The starting design is an 81-residue minibinder that lays its second helix against a DUF5655 domain-containing protein from a Candidatus Aminicenantes bacterium. The target sequence shown may be just one domain of that protein.

Target: MNRDKWRKILEDCFEKIRLIERCQQETREGFAQFCEFIAEPAFETLEEALKDYGLKIWCKREGTNHLKFEISFPRSKEVQFSYGIYLPPNSIQLKLKLIIRGRQEKNLPFKEWTEPFMPEVSPENILGISKEELMEDILRRYRDFMIEVLTSSE

Starting design: MTLEEVIEEIENYKKNMIKAIRKAPDVDEEEIKDTLKRFAKFMKKKAKANGFSDEDTEEIEKVAKEVIEEILKEMMKKLKQ

Co-folded model of the target and the binder:
């Protein structure tokens, strides 16, 4: 009687802990699949296309939760623009962050801002994103960045 | 994505994998098998994420299985060289 109530609470506690840990593992696996089958192929296609414009490209995984696509200054090895996709620690769903970094000139520090990655796509639908949708988002962000840089009167 | 676009993506995956196997100086059988298992799992999740009917999901899984078999055949040819 006494034993039934507190033991049920204890069992429920650890059942919920195990469920959360399983969701976290499934989420990490989902991000790895996103990287392997969507983002990295998209980055490779963009890298090939952008070489014709004298740009050097870097695609890098940082650990298991951060994937970056970086674009150089024209005819340079110095990074000008970075498009980063980030899985926050302990996530139980693919609610990804977009980390964009950019600078106007090689000797300036990067400006960085963070926002939701594709907020119009719910977490359960992230693996349904096409390579083309991702490529378009990267290019739009790069375009908007470059327009700002080139038309800045600062 | 449409069913046709998903199937095209699977066919493009086949082309890219076969091209990579043919170009490589050697291949790691276990690594390729593991990658193909991950691809099959991914395609199942992608079908769910796009909300396909059970019928369309079965077609996607069938095409993915056929593609995997073709890639494995190409891998085995490479290993015999």
């Amino acid at each position: 009687m006494n034993r039934d109530k507190w033991r049920k609470i204890l069992e429920d506690c650890f059942e919920k802990i195990r469920l959360i840990e399983r969701c976290q593992q499934e989420t990490r696996e989902g991000f790895a699949q996103f990287c392997e089958f969507i983002a990295e192929p998209a980055f490779e296609t963009l890298e090939e296309a952008l070489k014709d414009y004298g740009l050097k490209i870097w695609c890098k995984r940082e650990g298991t939760n951060h994937l970056k696509f970086e674009i150089s200054f024209p005819r340079s090895k110095e990074v000008q623009f970075s498009y980063g996709i980030y899985l926050p620690p302990n996530s139980i769903q693919l609610k990804l962050k977009l980390i964009i970094r950019g600078r106007q000139e090689k000797n300036l520090p990067f400006k960085e801002w963070t926002e939701p990655f594709m907020p119009e796509v719910s977490p359960e639908n992230i693996l349904g994103i096409s390579k083309e949708e991702l490529m378009e988002d990267i290019l739009r962000r790069y375009r908007d960045f470059m327009i700002e840089v080139l038309t800045s009167s600062e | 994505m449409t069913l046709e676009e998903v199937i095209e993506e699977i066919e493009n995956y086949k082309k890219n994998m076969i091209k990579a196997i043919r170009k490589a100086p050697d291949v790691d059988e276990e690594e390729i098998k593991d990658t193909l298992k991950r691809f099959a799992k991914f395609m199942k999740k992608k079908a769910k994420a796009n909300g396909f009917s059970d019928e369309d999901t079965e077609e996607i899984e069938k095409v993915a299985k056929e593609v995997i078999e073709e890639i494995l055949k190409e891998m085995m040819k490479k290993l015999k060289q």

Nothing here has been tested in a laboratory: the structures are computed, and each effect is judged from the predicted interface.

The binder spans two neighbouring patches of the target. On one, the target's helical Phe37 is surrounded by the binder's Tyr13, from the first helix, and Arg38, Phe39 and Phe42, from the second. Arg38 also forms a salt bridge with target Glu36, and binder Lys41 forms another with target Glu29. Binder Phe42 and Lys45 reach from target Gln33 across to Leu127 on the other patch, with Lys45 hydrogen bonding to Gln33.

That second patch is the end of a target helix and the loop that follows it. Here binder Lys46 hydrogen bonds to the backbone of target Leu127 and Ile129, binder Ala49 rests against target Asn125, and binder Met1 lies on target Ser130. Each trial mutates the binder and is compared with the working design, the best one found up to that point.

The first trial, Arg38Lys, brings a large predicted loss. The arginine pairs with target Glu36 and lies against Phe37, whereas the lysine variant cannot be placed on the target with confidence. Lysine keeps the positive charge, so charge alone appears insufficient. Arginine's flat guanidinium group can both offer several hydrogen bonds to a carboxylate and rest on an aromatic ring, which may be what this site needs.

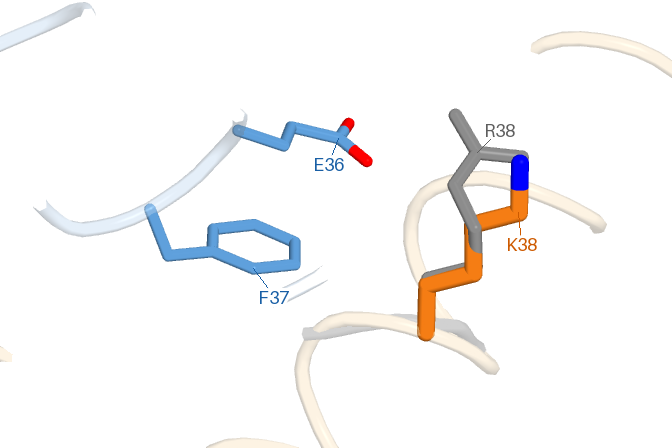
Arg38Lys beside target Glu36 and Phe37, with the old side chain in gray, the new one in orange and the target's residues in blue. These views use one predicted model apiece and draw its polar contacts as dashes; the text counts only contacts that most of the models share.

With Phe39Gly/Ala49Val, computed binding goes down sharply, and no reliable arrangement of the complex emerges. Glycine removes a ring that packs against target Phe37 and also tends to destabilize helices. Valine adds bulk where alanine meets target Asn125. The missing ring is a plausible cause, but the trial does not separate the two mutations.

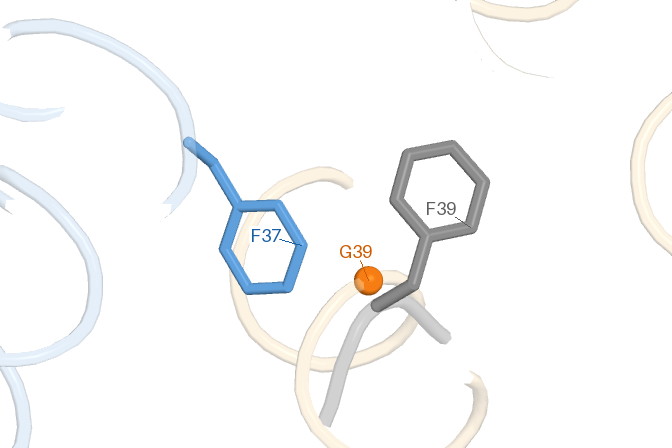
Phe39Gly near target Phe37, with the variant laid onto the earlier design's pose.

Lys46Arg/Asn50Glu is predicted to be tolerated, with essentially no change, and the working design stays as it is. Arginine keeps the lysine's hydrogen bonds to the backbone of target Leu127 and Ile129, suggesting that either long, basic donor can serve. Glutamate settles against target Gly128, which the asparagine only grazes, and binder Ala49 now touches target Leu127. These extra contacts bring no net predicted benefit.

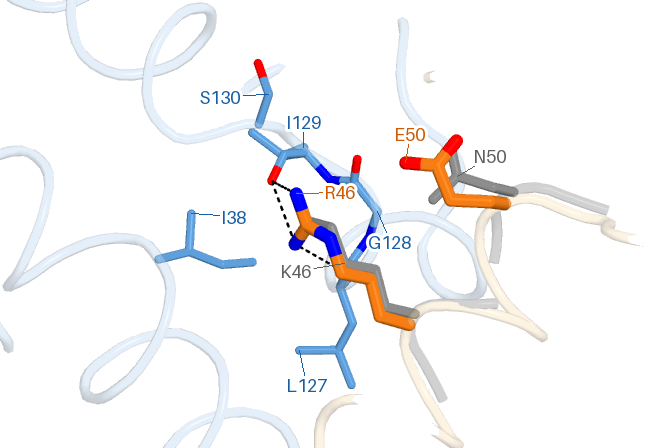
Lys46Arg/Asn50Glu with target Ile38, Leu127, Gly128, Ile129 and Ser130.

The modelled interaction gets much weaker with Arg38Ile/Phe42Tyr, leaving the binder's position uncertain. Isoleucine cannot reproduce the salt bridge to target Glu36. Tyrosine adds a hydroxyl to the ring that sits among target Gln33, Phe37, Ile38 and Leu127. Since even lysine falls short at position 38, losing the arginine could account for the result, which says little about the tyrosine.

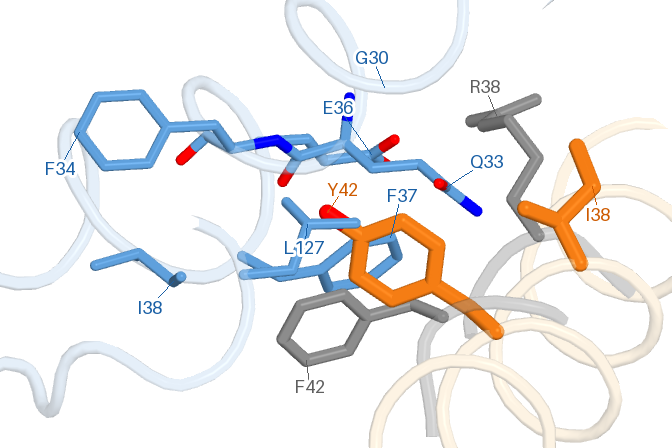
Arg38Ile/Phe42Tyr laid onto the earlier design's pose, among target residues including Gln33, Glu36, Phe37 and Leu127.

Arg38His/Phe42Gln is predicted to be severely damaging, and again yields no dependable model of the complex. Histidine is shorter than arginine and mostly uncharged at neutral pH, making it a poor partner for target Glu36. Glutamine puts a polar amide where a ring covers target Phe37, Ile38 and Leu127. Either change could be responsible.

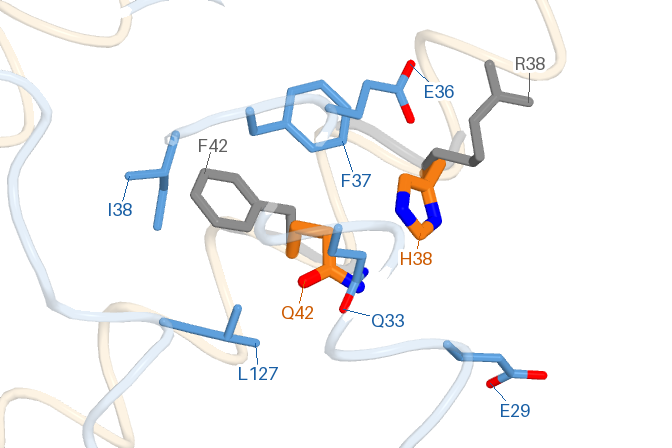
Arg38His/Phe42Gln laid onto the earlier design's pose, near target Gln33, Glu36, Phe37, Ile38 and Leu127.

Met1Asn/Glu9Trp produces a large predicted loss, with no trustworthy placement of the binder. The original methionine, at the start of the chain, packs against target Ser130, while the first-helix glutamate only brushes target Phe37 and Lys131. Asparagine offers less nonpolar surface, and tryptophan both removes a charge and may crowd the rim. These light contacts do not readily explain so large an effect.

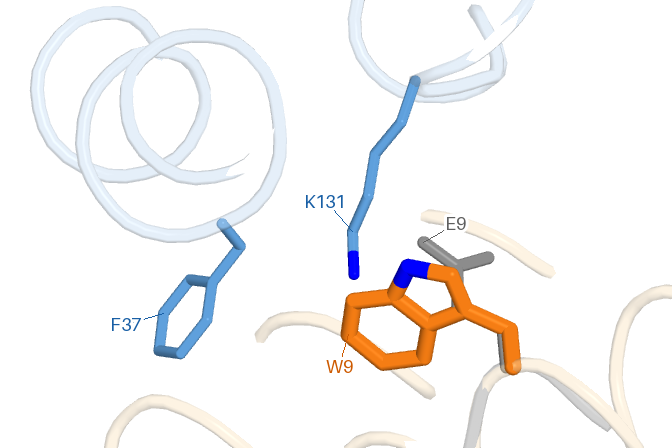
Glu9Trp near target Phe37 and Lys131, with the variant laid onto the earlier design's pose.

Computed binding falls steeply with Arg38Pro/Lys45Val, and the binder has no well-defined position. Proline gives up the arginine's contacts with target Glu36 and Phe37 and is likely to distort the second helix. Valine cannot make the lysine's hydrogen bond to target Gln33 and has less reach toward Leu127. Their separate costs are unknown.

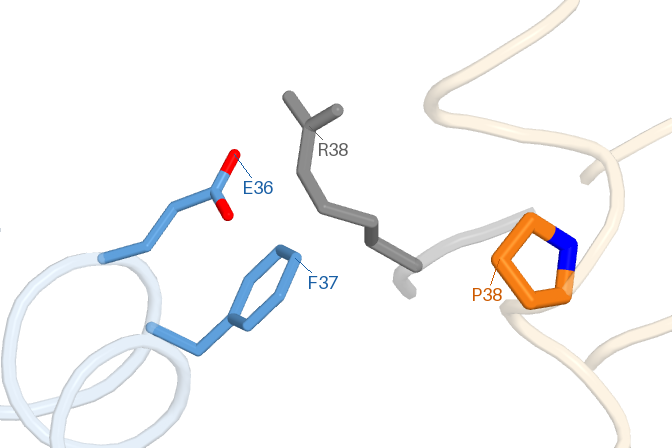
Arg38Pro near target Glu36 and Phe37, with the variant laid onto the earlier design's pose.

Lys41Asp gives a predicted gain and enters the working design. This second-helix position exchanges a salt bridge with target Glu29 for a hydrogen bond to target Gln33. The original bridge is evidently dispensable in the model, perhaps because an exposed ion pair on a flexible side chain contributes little. The short aspartate may also sit more comfortably among the binder's nearby lysines and arginine.

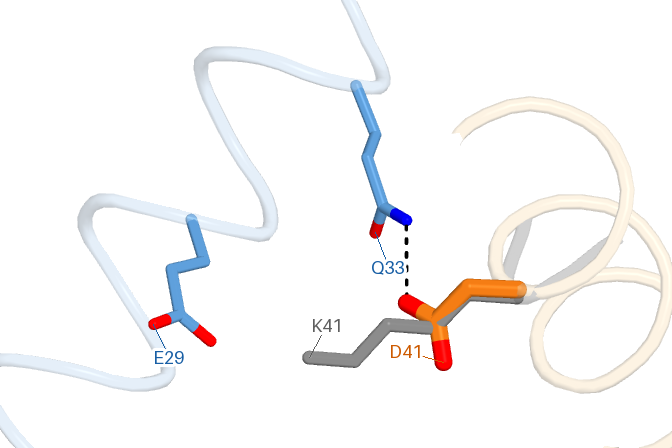
Lys41Asp with target Glu29 and Gln33.

The modelled interaction gets stronger with Thr35Lys/Phe42Tyr, and both mutations are carried forward. The threonine, on the second helix, only skims target Glu36 and Phe37, and its lysine replacement makes no lasting contact. Tyrosine packs against the same target residues as phenylalanine: Gln33, Phe37, Ile38 and Leu127. The contacts therefore do not explain the gain or assign it to either mutation. They do show that tyrosine fits, which points to Arg38Ile as the likelier problem in the earlier pairing.

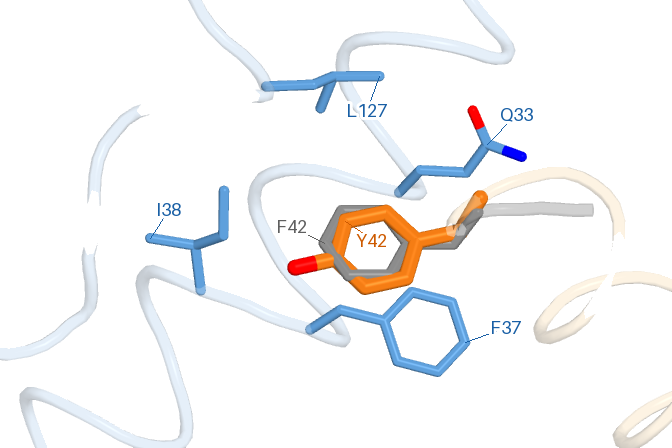
Phe42Tyr among target Gln33, Phe37, Ile38 and Leu127.

Glu9Gln makes computed binding go down. Both side chains make only glancing contact with target Phe37, so the contacts offer no explanation. Their shapes are nearly identical, which suggests that the negative charge matters, possibly through longer-range attraction or by steadying the binder's own fold.

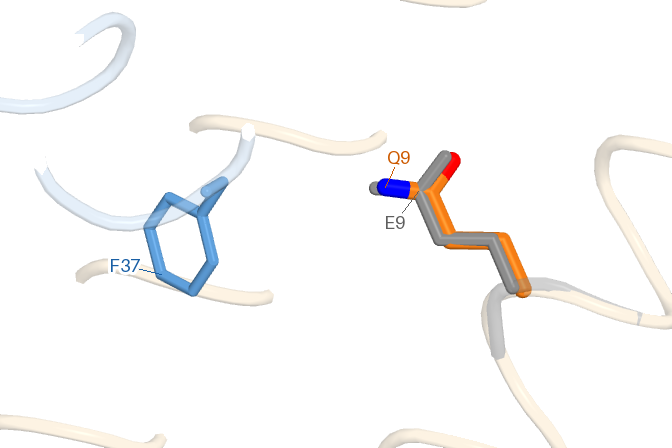
Glu9Gln beside target Phe37.

Lys23Arg leaves the modelled interaction about where it was and is not adopted. Neither residue at this first-helix position keeps any contact with the target. Exchanging similar charges away from the interface would be expected to matter little.

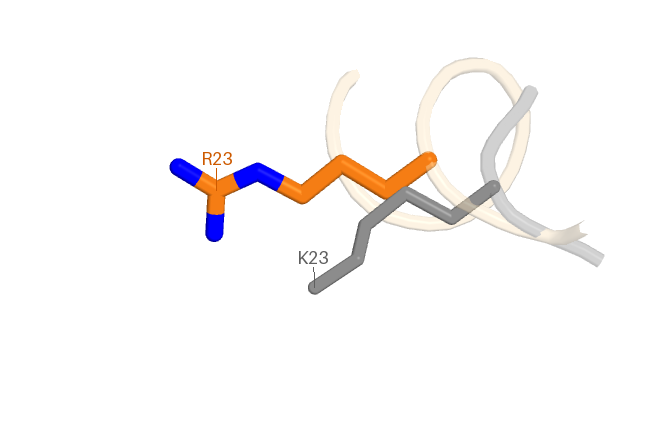
Lys23Arg, with no target residue close enough to be drawn.

A large predicted loss follows Phe39Ile. The phenylalanine packs against target Phe37, but with isoleucine the complex can no longer be modelled confidently. Because this mutation stands alone, it shows that hydrophobicity is not enough here. A branched aliphatic side chain probably lacks the reach and flat face that suit the target's ring, and it may also disturb the binder's own packing.

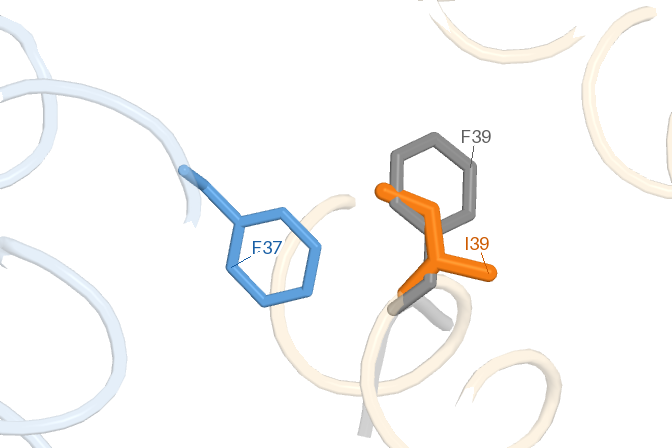
Phe39Ile beside target Phe37.

Lys46Phe is predicted to be damaging. The ring packs against target Gly128 but cannot donate the lysine's hydrogen bonds to the backbone of Leu127 and Ile129. Elsewhere, binder Asn50 picks up a hydrogen bond to the backbone of target Gly128, and binder Glu9 comes close to the like-charged target Glu132. The new packing and hydrogen bond apparently do not compensate.

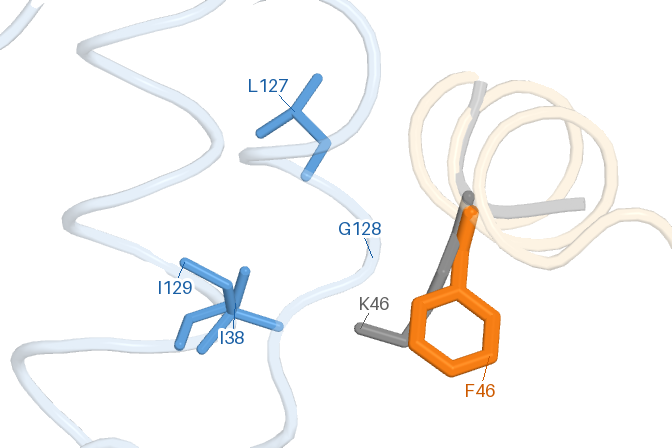
Lys46Phe with target Ile38, Leu127, Gly128 and Ile129.

The modelled interaction also gets weaker with Lys46Ala. Alanine loses the same backbone hydrogen bonds and scarcely reaches target Leu127 and Gly128. Both a large and a small nonpolar residue thus fall short, while the arginine variant holds level. The likely requirement is a long, positively charged donor, well suited to the carbonyl oxygens left exposed where a helix ends.

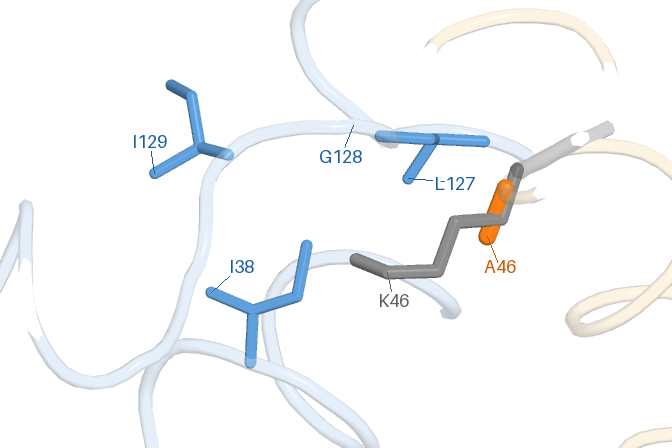
Lys46Ala with target Ile38, Leu127, Gly128 and Ile129.

With Phe39Tyr/Lys45Leu, computed binding drops by a wide margin. Tyrosine still packs against target Phe37, and leucine still meets target Leu127, which binder Ala49 now touches too. However, position 45 loses both its packing and its hydrogen bond with target Gln33, and binder Asp41 loses its hydrogen bond to that same residue. Leaving Gln33 without these partners is a plausible cause, although the added hydroxyl at position 39 may share the blame.

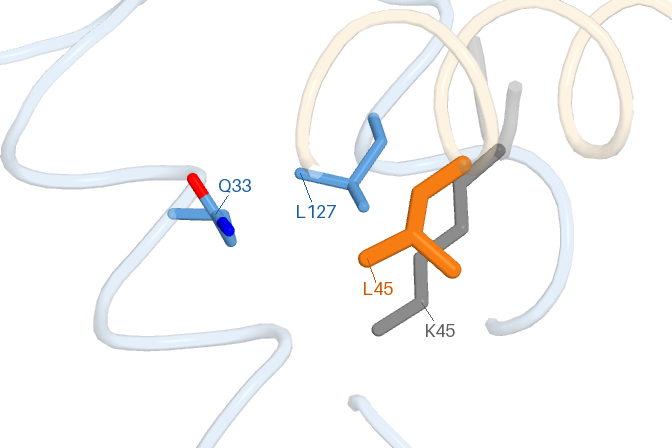
Lys45Leu with target Gln33 and Leu127.

Ala49Ile/Phe52Lys delivers a large predicted gain and becomes part of the working design. Where alanine packs only against target Asn125, isoleucine extends over Leu127 and Gly128 as well. Position 52, in a binder loop, has no steady contact with the target before or after. Fuller nonpolar coverage of the target's helix end is the most visible explanation, though an indirect contribution from the lysine cannot be excluded. The gain comes even though binder Asp41 loses its hydrogen bond to target Gln33.

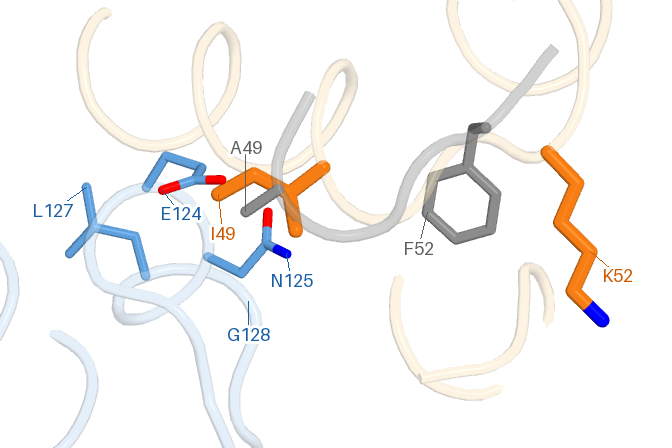
Ala49Ile/Phe52Lys with target Glu124, Asn125, Leu127 and Gly128.

Tyr42Phe/Ile49Asn is predicted to be highly damaging. Phenylalanine keeps the tyrosine's packing partners, but the polar asparagine only grazes target Glu124, Asn125 and Leu127, giving up the isoleucine's close fit. Binder Lys46 also loses its hydrogen bond to the backbone of target Ile129, while binder Arg38 adds packing against target Glu36. The contacts point mainly to position 49, but the mutations are not tested separately.

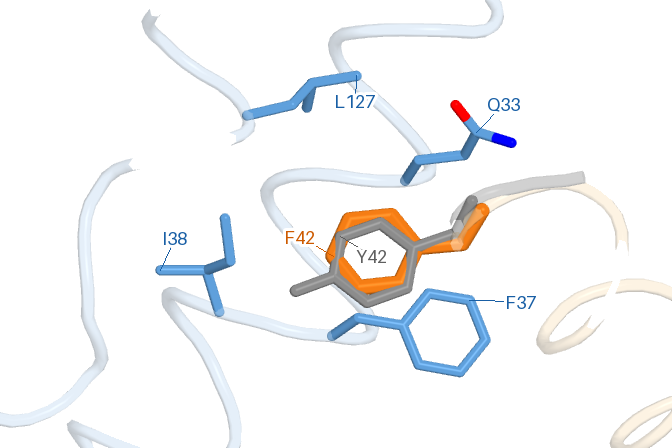
Tyr42Phe among target Gln33, Phe37, Ile38 and Leu127.

Asp41Phe lowers computed binding. In the working design the aspartate now only brushes target Gln33, whereas phenylalanine packs against it, so more contact does not mean a better prediction. Since aspartate outperforms both lysine and phenylalanine in their respective trials, this polar edge may prefer a small or acidic side chain.

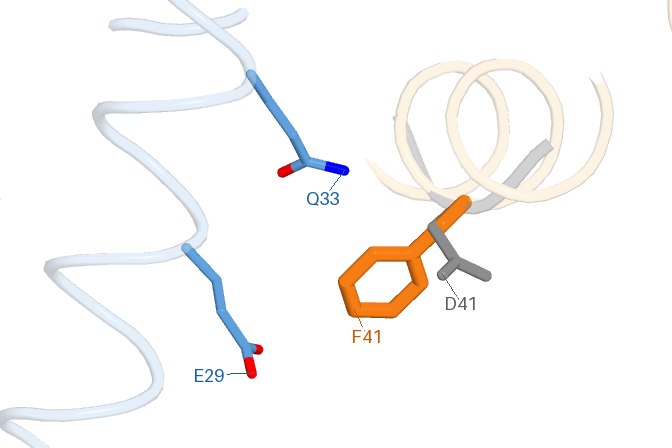
Asp41Phe with target Glu29 and Gln33.

The best design overall carries Thr35Lys/Lys41Asp/Phe42Tyr/Ala49Ile/Phe52Lys. Its computed binding is far stronger than that of the starting design, and its interface is modelled with confidence.

Final design: MTLEEVIEEIENYKKNMIKAIRKAPDVDEEEIKDKLKRFADYMKKKAKINGKSDEDTEEIEKVAKEVIEEILKEMMKKLKQ

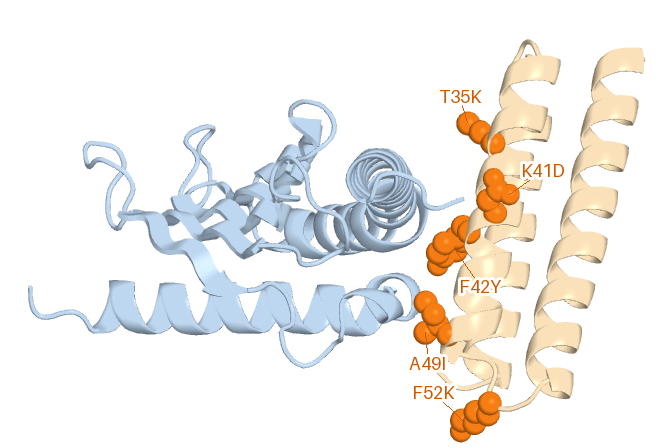
The whole final complex, with the target in pale blue, the binder in pale orange and the side chains that differ from the start as orange spheres.

For this target, the predictions favor a binder helix that holds both the Phe37 patch and the helix end around Leu127. On the first patch, they favor arginine at binder position 38, pairing with target Glu36, and phenylalanine at 39, against target Phe37. Binder Tyr13 lies alongside, though it is never varied. An aromatic ring at 42, tyrosine in the best design, links the patches, as does Lys45 with its hydrogen bond to target Gln33.

On the second patch, the predictions favor lysine, or probably arginine, at binder position 46 to bond with the target's backbone. They also favor isoleucine at 49 to cover target Asn125, Leu127 and Gly128, although the evidence for positions 42, 45 and 49 comes from paired mutations. At the edges, aspartate at 41 and glutamate at 9 are preferred. The predictions argue against replacing Arg38, even with lysine, removing the ring at 39, putting nonpolar residues at 45 or 46, placing a small polar residue at 49, or adding aromatic bulk at 41.